Predicted interface of a nanobody on a sigma-70 region 4 type 2 domain-containing protein from Tessaracoccus: effects of sequential substitutions

The surface covered by the binder is a mostly apolar patch of helix, rich in leucine, valine and alanine. It is flanked by a small glycine- and alanine-containing loop on one side and by an acidic, proline-rich loop on the other. The target is the RNA polymerase sigma factor 70 region 4 type 2 domain-containing protein from Tessaracoccus, and the binder is a single-domain antibody (VHH). Both the structures and the rankings described here are computed predictions; nothing has been measured in the laboratory.

Target sequence: MFELNATKVRAYAIRRVGHDSADDIVSEVFATAWRRRHDVPEPALAWLLRTAHHAVAHERRSLARRLGVRDAVAGNLTDTSSPGADASGRALAESVLSQLAPTDAEILRLTAWEQLTPSEIAVVLDLSDSAARTRLMRARQRAKRLLDEPPAPSRAAAVPQLQGEPS
Starting binder sequence: QVQLQESGGGLVEAGGSLRLSCLGSGLESGFLAMGWFRQAPGKEREFVASILWSGGRTNYADSVKGRFTISRDNAKNTVYLQMSSLKPEDTAVYYCAGLGASFQLVWGQGTQVTVSS

Co-folded model of the target and the binder:
């Protein structure tokens, strides 16, 4: 396992559970890789991210029990609690991803942040190659349908702004 | 090829106002969201504001809430940032960003905003 893979696993964890939990996720992933080192393929990244995916899911379930399901989903995005720095523009993408089902959002993250191929996504999500391609296609289609929806109407917001200066 | 072009930057006195514009070109499928980021000297680029196409939901960094307003043109792929009550701390290069339908992120070249005391 190279330092580059550790950096990628850490980035994966930070984006999903934040800085406070990311070190524990990384430690668990590489402890598992060491125990199962003869099963780790070349290249190893997708396998490592599958291990990270399971560890993140476990952490999210633990947080959900402490906070409640609705609050844990919002908090696990680490969206609003992050410092102001956002060199990669993640906040923009996360605002869209919050409108999608969690499974659609996750497969889109794997392509956008981790830049995985459909075959690598299949490994991470424990799917066949064809199932991964189908889910990715559907996730993209659902995201594109957001372009076909009119802006959500609010009678107060829409009407006053149409009548004149909003301020 | 998809391009974003910012305009409207410049020098303004503290307490003043400025309106940035961002025009997208080369887009057949449009953007799922557009937004503004900024980078002050010696700092990392930070989120300022975003607007979603679906529902028109806006989000703002805490540092700009109540002073900045993001909006979209009725025509697609144009976004504005109305900045009011400007402070010297708002001095930065402002970048427009767009998120495409395949979740590709597109950046503009940036426009300088300088707020003098």
């Amino acid at each position: 396992m190279f330092e580059l893979n550790a950096t990628k696993v850490r980035a994966y964890a930070i984006r999903r559970v934040g800085h406070d939990s990311a070190d524990d996720i990384v430690s668990e992933v590489f402890a598992t890789a060491w125990r199962r080192r003869h099963d780790v393929p070349e290249p190893a990244l997708a396998w490592l991210l599958r291990t990270a995916h399971h560890a993140v899911a476990h952490e999210r379930r633990s947080l959900a029990r402490r906070l409640g399901v609705r609050d844990a989903v919002a908090g696990n995005l680490t969206d609003t609690s992050s410092p102001g720095a956002d060199a990669s523009g993640r906040a923009l993408a996360e605002s869209v991803l919050s409108q999608l089902a969690p499974t659609d959002a996750e497969i889109l993250r794997l392509t956008a942040w981790e830049q995985l191929t459909p075959s690598e996504i299949a490994v991470v999500l424990d799917l066949s190659d064809s199932a991964a391609r189908t889910r990715l296609m559907r996730a993209r289609q659902r995201a594109k349908r957001l372009l076909d929806e009119p802006p959500a109407p609010s009678r107060a917001a829409a009407v006053p702004q149409l009548q004149g200066e909003p301020s | 090829q998809v391009q974003l072009q910012e305009s409207g930057g410049g020098l303004v006195e503290a307490g003043g106002s400025l309106r940035l514009s961002c025009l997208g070109s080369g887009l057949e499928s449009g953007f799922l969201a557009m937004g503004w980021f900024r980078q002050a000297p010696g700092k990392e680029r930070e989120f300022v504001a975003s607007i979603l196409w679906s529902g028109g939901r806006t989000n703002y960094a805490d540092s700009v809430k109540g002073r900045f307003t993001i909006s979209r043109d009725n025509a697609k792929n144009t976004v504005y940032l109305q900045m009011s009550s400007l402070k010297p701390e708002d001095t930065a290069v402002y970048y427009c960003a767009g998120l495409g339908a395949s979740f590709q992120l597109v950046w503009g070249q940036g426009t300088q905003v300088t707020v003098s005391s």

Residues are numbered sequentially along each chain, not by an antibody scheme. In the starting design, binder Leu32, Leu52, Leu99 and Phe103 pack against the apolar helices, chiefly around target Leu92, Ala93, Val96 and Leu147. Binder Trp53 and Ser54 reach the target loop at Glu149. The framework contributes too: binder Phe37, Glu44, Arg45, Phe47 and Trp107 lie along target residues 86 to 91 and Ala85. Each round below is compared with the working design, meaning the best design up to that point.

Round 1. Four substitutions are made together: p.Ser29Phe, p.Arg57Tyr, p.Ala97Asp and p.Phe103Val. Binder Ser29, Arg57 and Ala97 make only light contacts, with target Leu147, Ser98/Gln99 and Leu92 respectively. Phe103 is buried against target Ala93, Val96, Leu97, Leu108 and Ala143. The set is predicted to impair binding severely, and the working design is unchanged. The model no longer places the binder with confidence, so no new contacts can be read. Valine probably fills the Phe103 site less well, but the four effects cannot be separated.

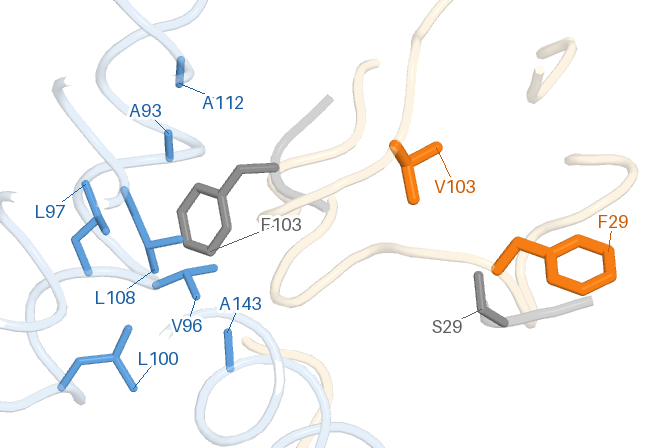
Close-up of p.Phe103Val and p.Ser29Phe laid onto the earlier design's pose, with the old side chains gray, the new ones orange and target residues, including Val96, Leu97 and Leu108, blue. Dashes in these pictures mark polar contacts in a single prediction; some don't hold up in repeat predictions, and the text doesn't count them.

Round 2. The single substitution p.Ser54Gly removes a CDR2 side chain that packs on target Leu146 and hydrogen-bonds to target Glu149. Computed binding goes up, and Gly54 is carried forward. The glycine only grazes target Leu146 and Glu149, so the listed contacts do not explain the gain. One possibility is that a smaller residue lets the loop sit more comfortably here.

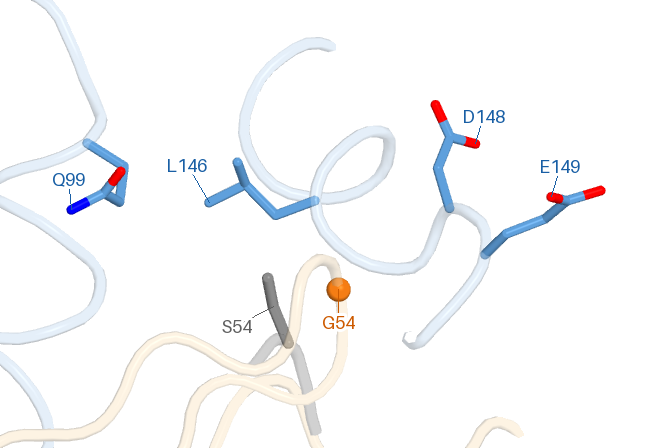
Close-up of p.Ser54Gly with target residues Gln99, Leu146, Asp148 and Glu149.

Round 3. This round combines p.Phe31Leu, p.Gly55Ser and p.Leu105Val. Binder Phe31 lightly touches target Leu147, Gly55 forms a backbone-to-backbone hydrogen bond with target Glu149, and Leu105 packs on target Gly89. The combination ranks far lower than the working design and is set aside. Its placement on the target is too uncertain to interpret, and nothing in the earlier contacts shows which substitution is responsible.

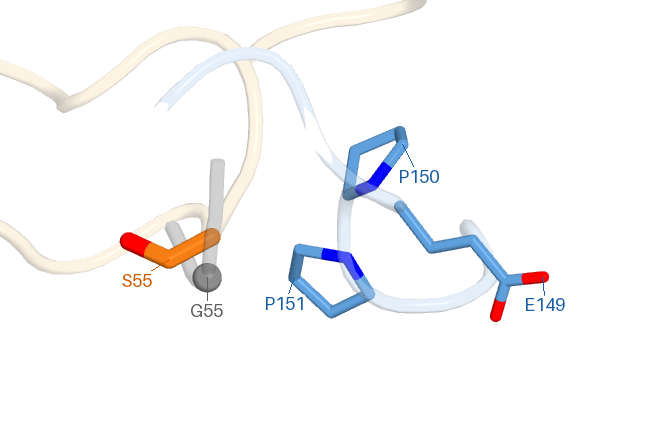
Close-up of p.Gly55Ser laid onto the earlier design's pose, with target residues Glu149, Pro150 and Pro151.

Round 4. In CDR1, p.Gly30Ser changes a residue that has no steady contact with the target. Predicted binding is essentially level, so Gly30 stays. The new serine does pack on target Leu147, but a small polar side chain probably gains little from an apolar neighbor.

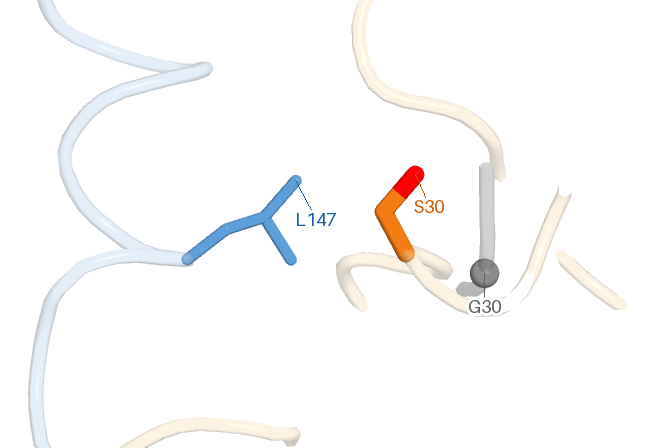
Close-up of p.Gly30Ser with target residue Leu147.

Round 5. Three leucines become aromatic: p.Leu32Tyr, p.Leu52Phe and p.Leu99Tyr. Binder Leu32 packs on target Val96 and Leu147, Leu52 on target Ser95, Val96 and Gln99, and Leu99 on target Leu92, Ala93 and Val96. Together they are expected to hurt binding badly, and all three leucines are kept. No dependable pose remains. The larger rings may overcrowd a surface that accommodates leucine, though the round cannot say which ring matters most.

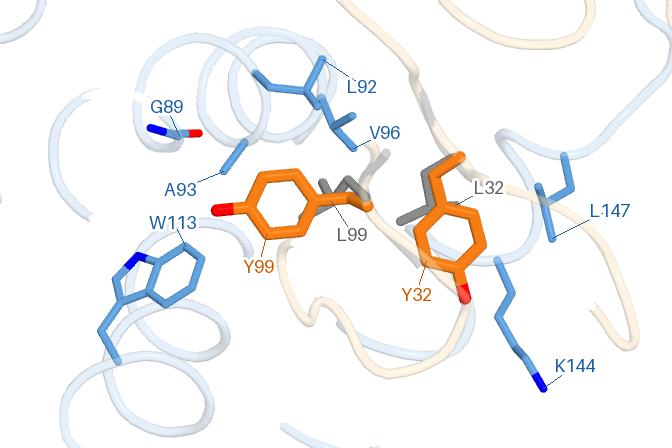
Close-up of p.Leu99Tyr and p.Leu32Tyr laid onto the earlier design's pose, with target residues including Leu92, Ala93, Val96 and Leu147.

Round 6. Here p.Leu32Gly acts alone, deleting the side chain that packs on target Val96 and Leu147. Predicted binding is far weaker, and Leu32 remains in the working design. The model again loses a reliable placement. Because nothing else changes, the loss can be tied to this position, probably through the missing apolar side chain.

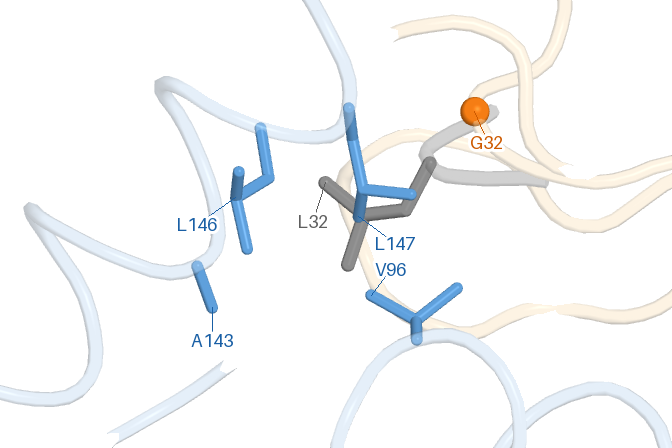
Close-up of p.Leu32Gly with target residues Val96, Ala143, Leu146 and Leu147.

Round 7. The substitutions are p.Gly30Ser, p.Gly100Ser and p.Leu105Val. Neither binder glycine has a steady contact with the target, while Leu105 packs on target Gly89. The trio is predicted to improve binding, and all three are carried forward. Ser30 lightly touches target Leu147, Ser100 still makes no steady contact, and Val105 keeps its packing on target Gly89. These contacts barely differ from the old ones, so the source of the gain stays open.

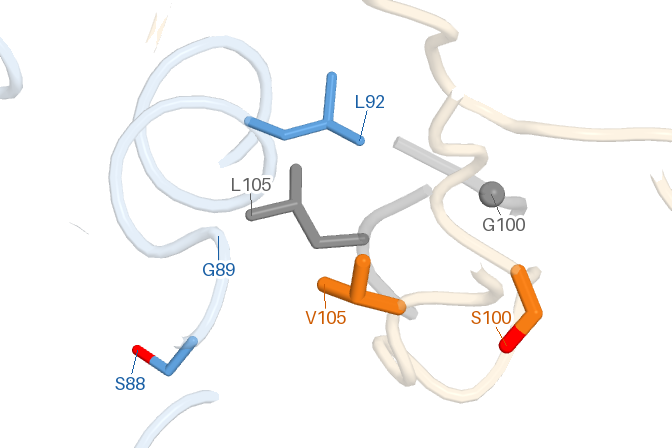
Close-up of p.Leu105Val and p.Gly100Ser with target residues Ser88, Gly89 and Leu92.

Round 8. Four substitutions enter together: p.Phe31Leu, p.Trp53Arg, p.Gly55Ser and p.Ala101Gln. Beforehand, binder Phe31 grazes target Leu147, Trp53 packs on target Leu147, Gly55 shares a backbone-to-backbone hydrogen bond with target Glu149, and Ala101 packs on target Lys144. This version ranks higher and becomes the working design. Leu31 and Arg53 still meet target Leu147, and Gln101 now packs there too. Ser55 packs on target Glu149 and forms a backbone-to-backbone hydrogen bond with target Ala152, while binder Ala33 loses its packing on target Leu92. The small polar serine may suit the acidic loop, but the credit belongs to the group.

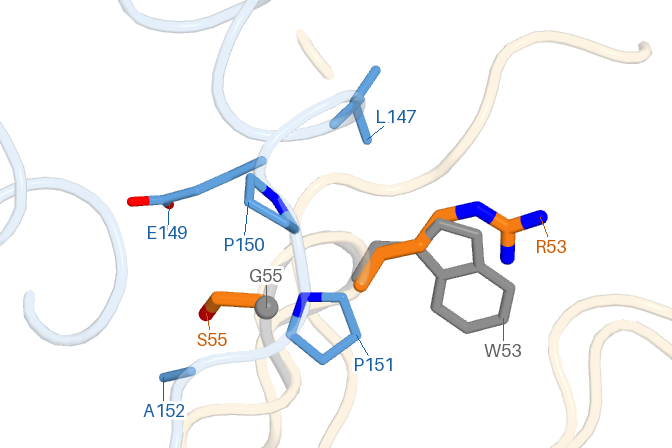
Close-up of p.Gly55Ser and p.Trp53Arg with target residues Leu147, Glu149, Pro150, Pro151 and Ala152.

Round 9. A single CDR3 substitution, p.Gln101Glu, replaces a side chain that packs on target Leu147. Computed binding hardly moves, and Gln101 is retained. The glutamate packs on target Lys144 and forms a salt bridge with it, as their opposite charges allow. Meanwhile, the side chain of binder Gln104 loses its hydrogen bond to the backbone of target Ala112, which may offset the gain.

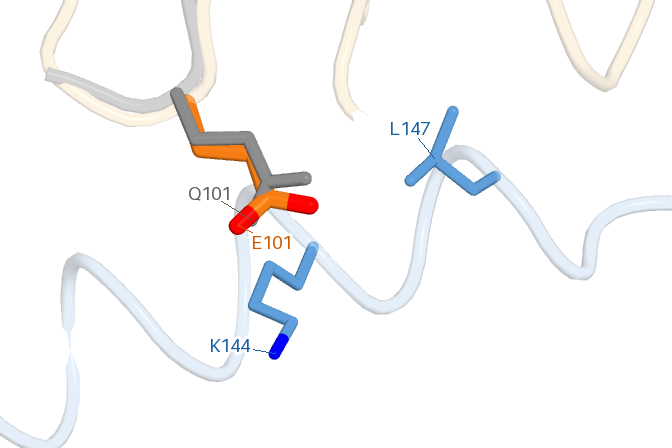
Close-up of p.Gln101Glu with target residues Lys144 and Leu147.

Round 10. This set comprises p.Ser50Pro, p.Arg53Lys and p.Leu99His. Binder Ser50 lightly touches target Leu92 and Ser95, Arg53 packs on target Leu147, and Leu99 packs on target Leu92, Ala93 and Val96. Predicted binding is much weaker, so none is adopted. The binder has no trustworthy position from which to read contacts. Histidine's polarity is probably a poor match for the apolar site of Leu99, although the other two substitutions may contribute.

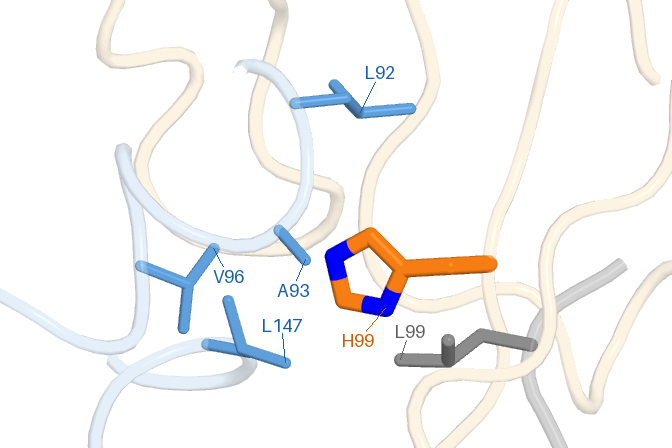
Close-up of p.Leu99His with target residues Leu92, Ala93, Val96 and Leu147.

Round 11. Next come p.Leu52Tyr, p.Gly54Met and p.Gln101Asp. Binder Leu52 packs on target Val96 and Gln99, Gly54 grazes target residues 146, 147 and 149 to 151, and Gln101 packs on target Leu147. A large drop in computed binding follows, and the working design stands. The interface is not resolved with any confidence. Added bulk at positions 52 and 54 may be hard to accommodate, but the round does not isolate either one.

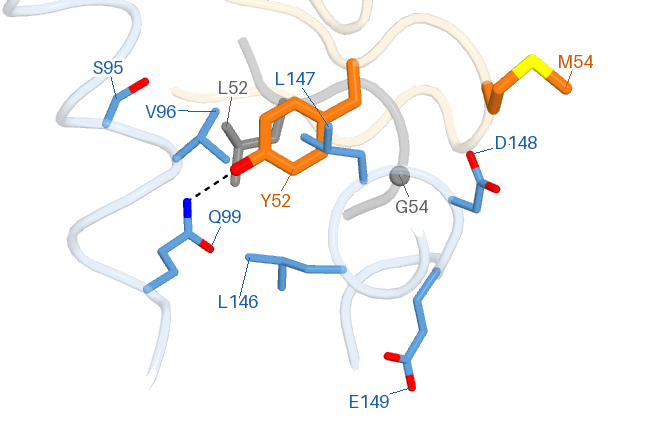
Close-up of p.Leu52Tyr and p.Gly54Met with target residues including Val96, Gln99, Leu146 and Glu149.

Round 12. Alone, p.Ser55Phe replaces a serine that packs on target Glu149 and forms a backbone-to-backbone hydrogen bond with target Ala152. The variant ranks lower, and Ser55 is kept. Phe55 packs on target Glu149, Pro150 and Pro151, but the bond to target Ala152 is gone. Elsewhere, binder Leu32 leaves target Val96, and Leu52 exchanges target Val96 and Gln99 for Leu147; Ala33 regains target Leu92. The bulky ring probably gains the prolines at the expense of better packing nearby.

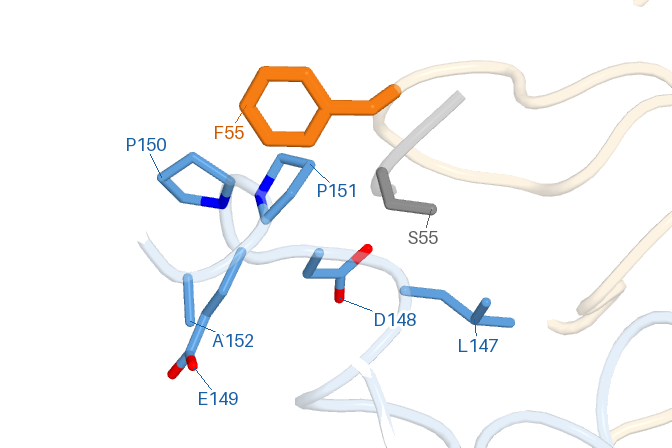
Close-up of p.Ser55Phe with target residues Leu147, Asp148, Glu149, Pro150, Pro151 and Ala152.

Round 13. The substitutions p.Gly35Asn, p.Arg57His and p.Phe103Tyr are made together. Binder Gly35 and Arg57 only brush target Leu92 and Gln99, whereas Phe103 packs on target Val96, Leu97, Leu108 and Ala143. The result is predicted to impair binding greatly, and the working design does not change. No clear binding position emerges. Tyrosine's added hydroxyl may be unwelcome in such apolar surroundings, though its two companions cannot be excluded.

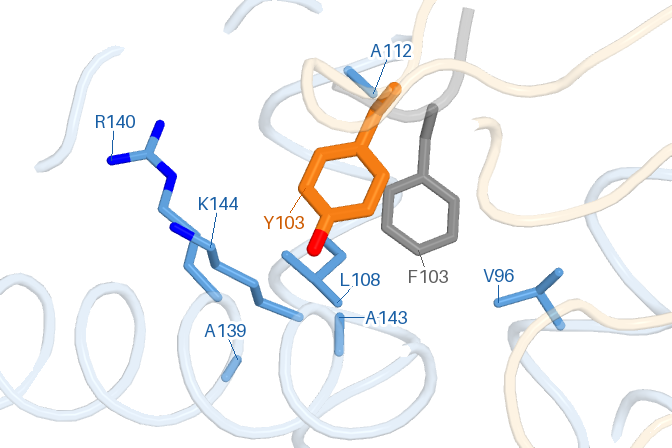
Close-up of p.Phe103Tyr laid onto the earlier design's pose, with target residues including Val96, Leu108, Ala112 and Ala143.

Round 14. This round joins p.Leu32Val, p.Ala97Met and p.Leu99His. Binder Leu32 packs on target Val96 and Leu147, Ala97 lightly touches target Leu92, and Leu99 packs on target Leu92, Ala93 and Val96. Together they are expected to hurt binding strongly, and the original residues remain. Once more, the contacts cannot be read from the prediction. The changes probably disturb apolar packing, through a shorter side chain at 32, a more polar one at 99, or both.

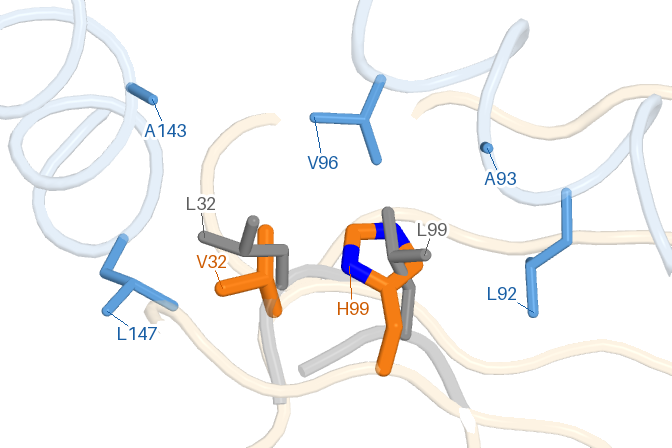
Close-up of p.Leu99His and p.Leu32Val laid onto the earlier design's pose, with target residues Leu92, Ala93, Val96, Ala143 and Leu147.

Round 15. Three substitutions are introduced: p.Leu52Phe, p.Ser55Thr and p.Ser102His. Binder Leu52 packs on target Val96 and Gln99, Ser55 holds target Glu149 and Ala152 as before, and Ser102 grazes target Ala112. Computed binding goes down sharply, and the set is dropped. Phe52 packs on target Ser95, Val96 and Gln99, and His102 lightly touches target Ala112 and Arg140. Thr55 moves to target Pro150 and Pro151, losing both earlier contacts, and binder Gln104 loses its bond to target Ala112. Lost polar contacts may contribute, but they do not clearly account for so large a fall.

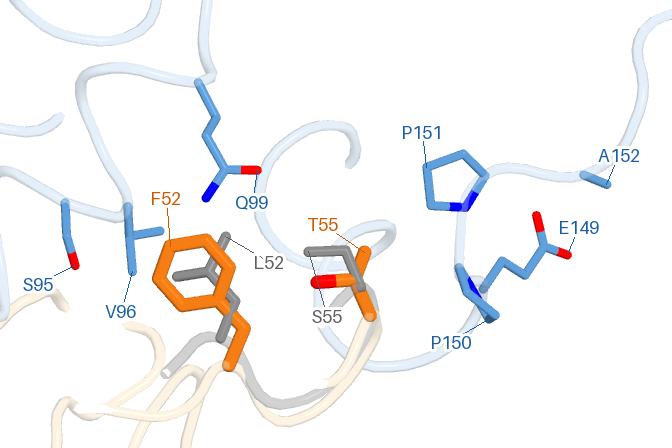
Close-up of p.Ser55Thr and p.Leu52Phe with target residues including Val96, Gln99, Glu149, Pro150 and Ala152.

Round 16. The substitution p.Arg57Ser removes a long, charged side chain that only skims target Gln99. Predicted binding stays about the same, and Arg57 is retained. Ser57 has no steady contact with the target, and binder Ser55 also loses its packing on target Glu149 and its bond to target Ala152. Arg57 probably contributes little, since its contact was slight from the outset.

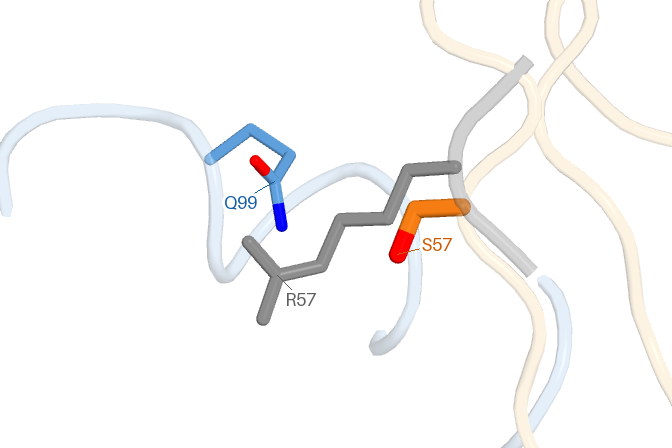
Close-up of p.Arg57Ser with target residue Gln99.

Round 17. With p.Ser55Gly, the side chain that packs on target Glu149 disappears; the same residue also supplies the backbone bond to target Ala152. Predicted binding is weaker, and the serine stays. Gly55 merely grazes target Glu149, Pro150 and Pro151, and the whole pose shifts. Binder Leu52 gains target Leu146 and Leu147, and Arg53 forms a salt bridge with target Asp148. However, Leu32 and Phe103 both lose target Val96, and Leu52 loses target Gln99. The new contacts probably do not repay the lost apolar packing.

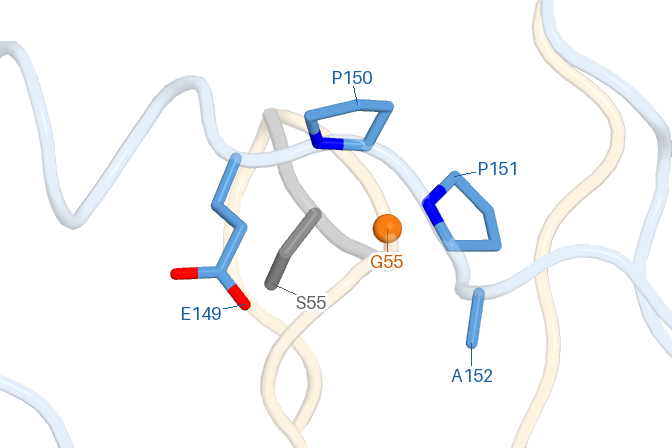
Close-up of p.Ser55Gly with target residues Glu149, Pro150, Pro151 and Ala152.

Round 18. The substitutions are p.Leu32Glu, p.Gly54Ala and p.Gly98Ser. Binder Leu32 packs on target Val96 and Leu147, Gly54 lightly touches target residues 146, 147 and 149 to 151, and Gly98 grazes target Leu92. The trio ranks far below the working design and is not adopted. Glu32 barely reaches target Leu147, Ala54 packs on target Asp148, and Ser98 still only brushes target Leu92. As the pose shifts, binder Arg57 gains a hydrogen bond to target Gln99, but Leu52 loses target Val96 and Gln99, and Arg53 loses target Leu147. A negative charge at position 32 is probably unfavorable beside apolar residues, though the three effects remain joined.

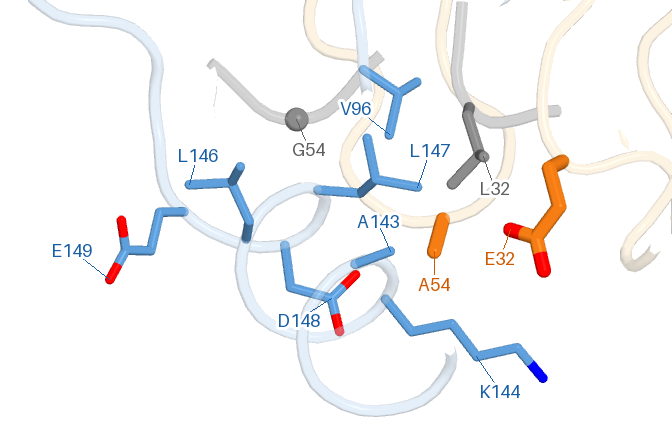
Close-up of p.Leu32Glu and p.Gly54Ala with target residues including Val96, Leu146, Leu147, Asp148 and Glu149.

The best design overall is the one established in round 8. It differs from the start by p.Gly30Ser, p.Phe31Leu, p.Trp53Arg, p.Ser54Gly, p.Gly55Ser, p.Gly100Ser, p.Ala101Gln and p.Leu105Val. It ranks far higher than the starting design, although its predicted interface is only moderately certain.

Final binder sequence: QVQLQESGGGLVEAGGSLRLSCLGSGLESSLLAMGWFRQAPGKEREFVASILRGSGRTNYADSVKGRFTISRDNAKNTVYLQMSSLKPEDTAVYYCAGLSQSFQVVWGQGTQVTVSS

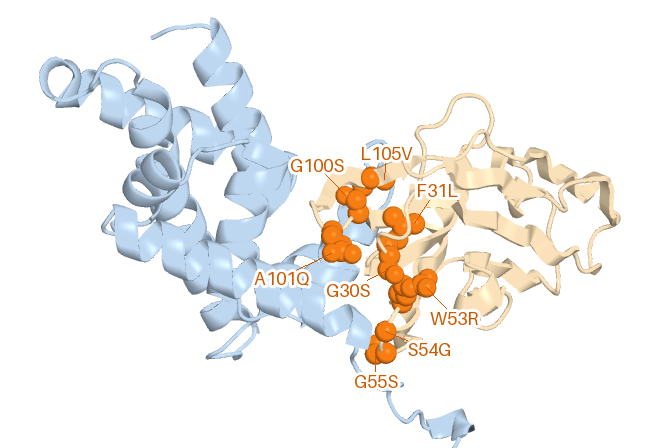
The whole final complex, with the target pale blue, the binder pale orange and the side chains that differ from the start shown as orange spheres.

What this target wants from a binder, as far as the predictions show, is an apolar core that fits closely. They favor leucine at binder position 32, facing target Val96 and Leu147: glycine alone is very damaging there, and tyrosine, valine and glutamate all appear in sets that fail. Leucine at 52 and 99 and phenylalanine at 103 also look worth keeping around target Leu92, Ala93, Val96 and Leu108. Every set that alters them ranks far lower, but none of these positions is tested alone.

Near the target's acidic, proline-rich loop, small residues are favored. Glycine at 54 ranks above serine in a direct comparison, and methionine and alanine occur there only in failing sets. At 55, serine ranks above both glycine and phenylalanine when each is tested singly. Its contacts with target Glu149 and Ala152 are not the whole story, because they vanish in round 16 without a clear penalty.

Other positions are more forgiving. Serine for Arg57 changes little, and position 101 accepts glutamine or glutamate, although aspartate appears in a failing set. Arginine at 53 and valine at 105 belong to successful combinations, so their separate value is unknown. The framework contacts along target residues 85 to 91 persist in the final design but are never tested by substitution. The predictions therefore favor preserving the leucine and phenylalanine core, keeping CDR2 small at 54 and 55, and avoiding charge, added polarity or poorly fitting bulk against the apolar helices.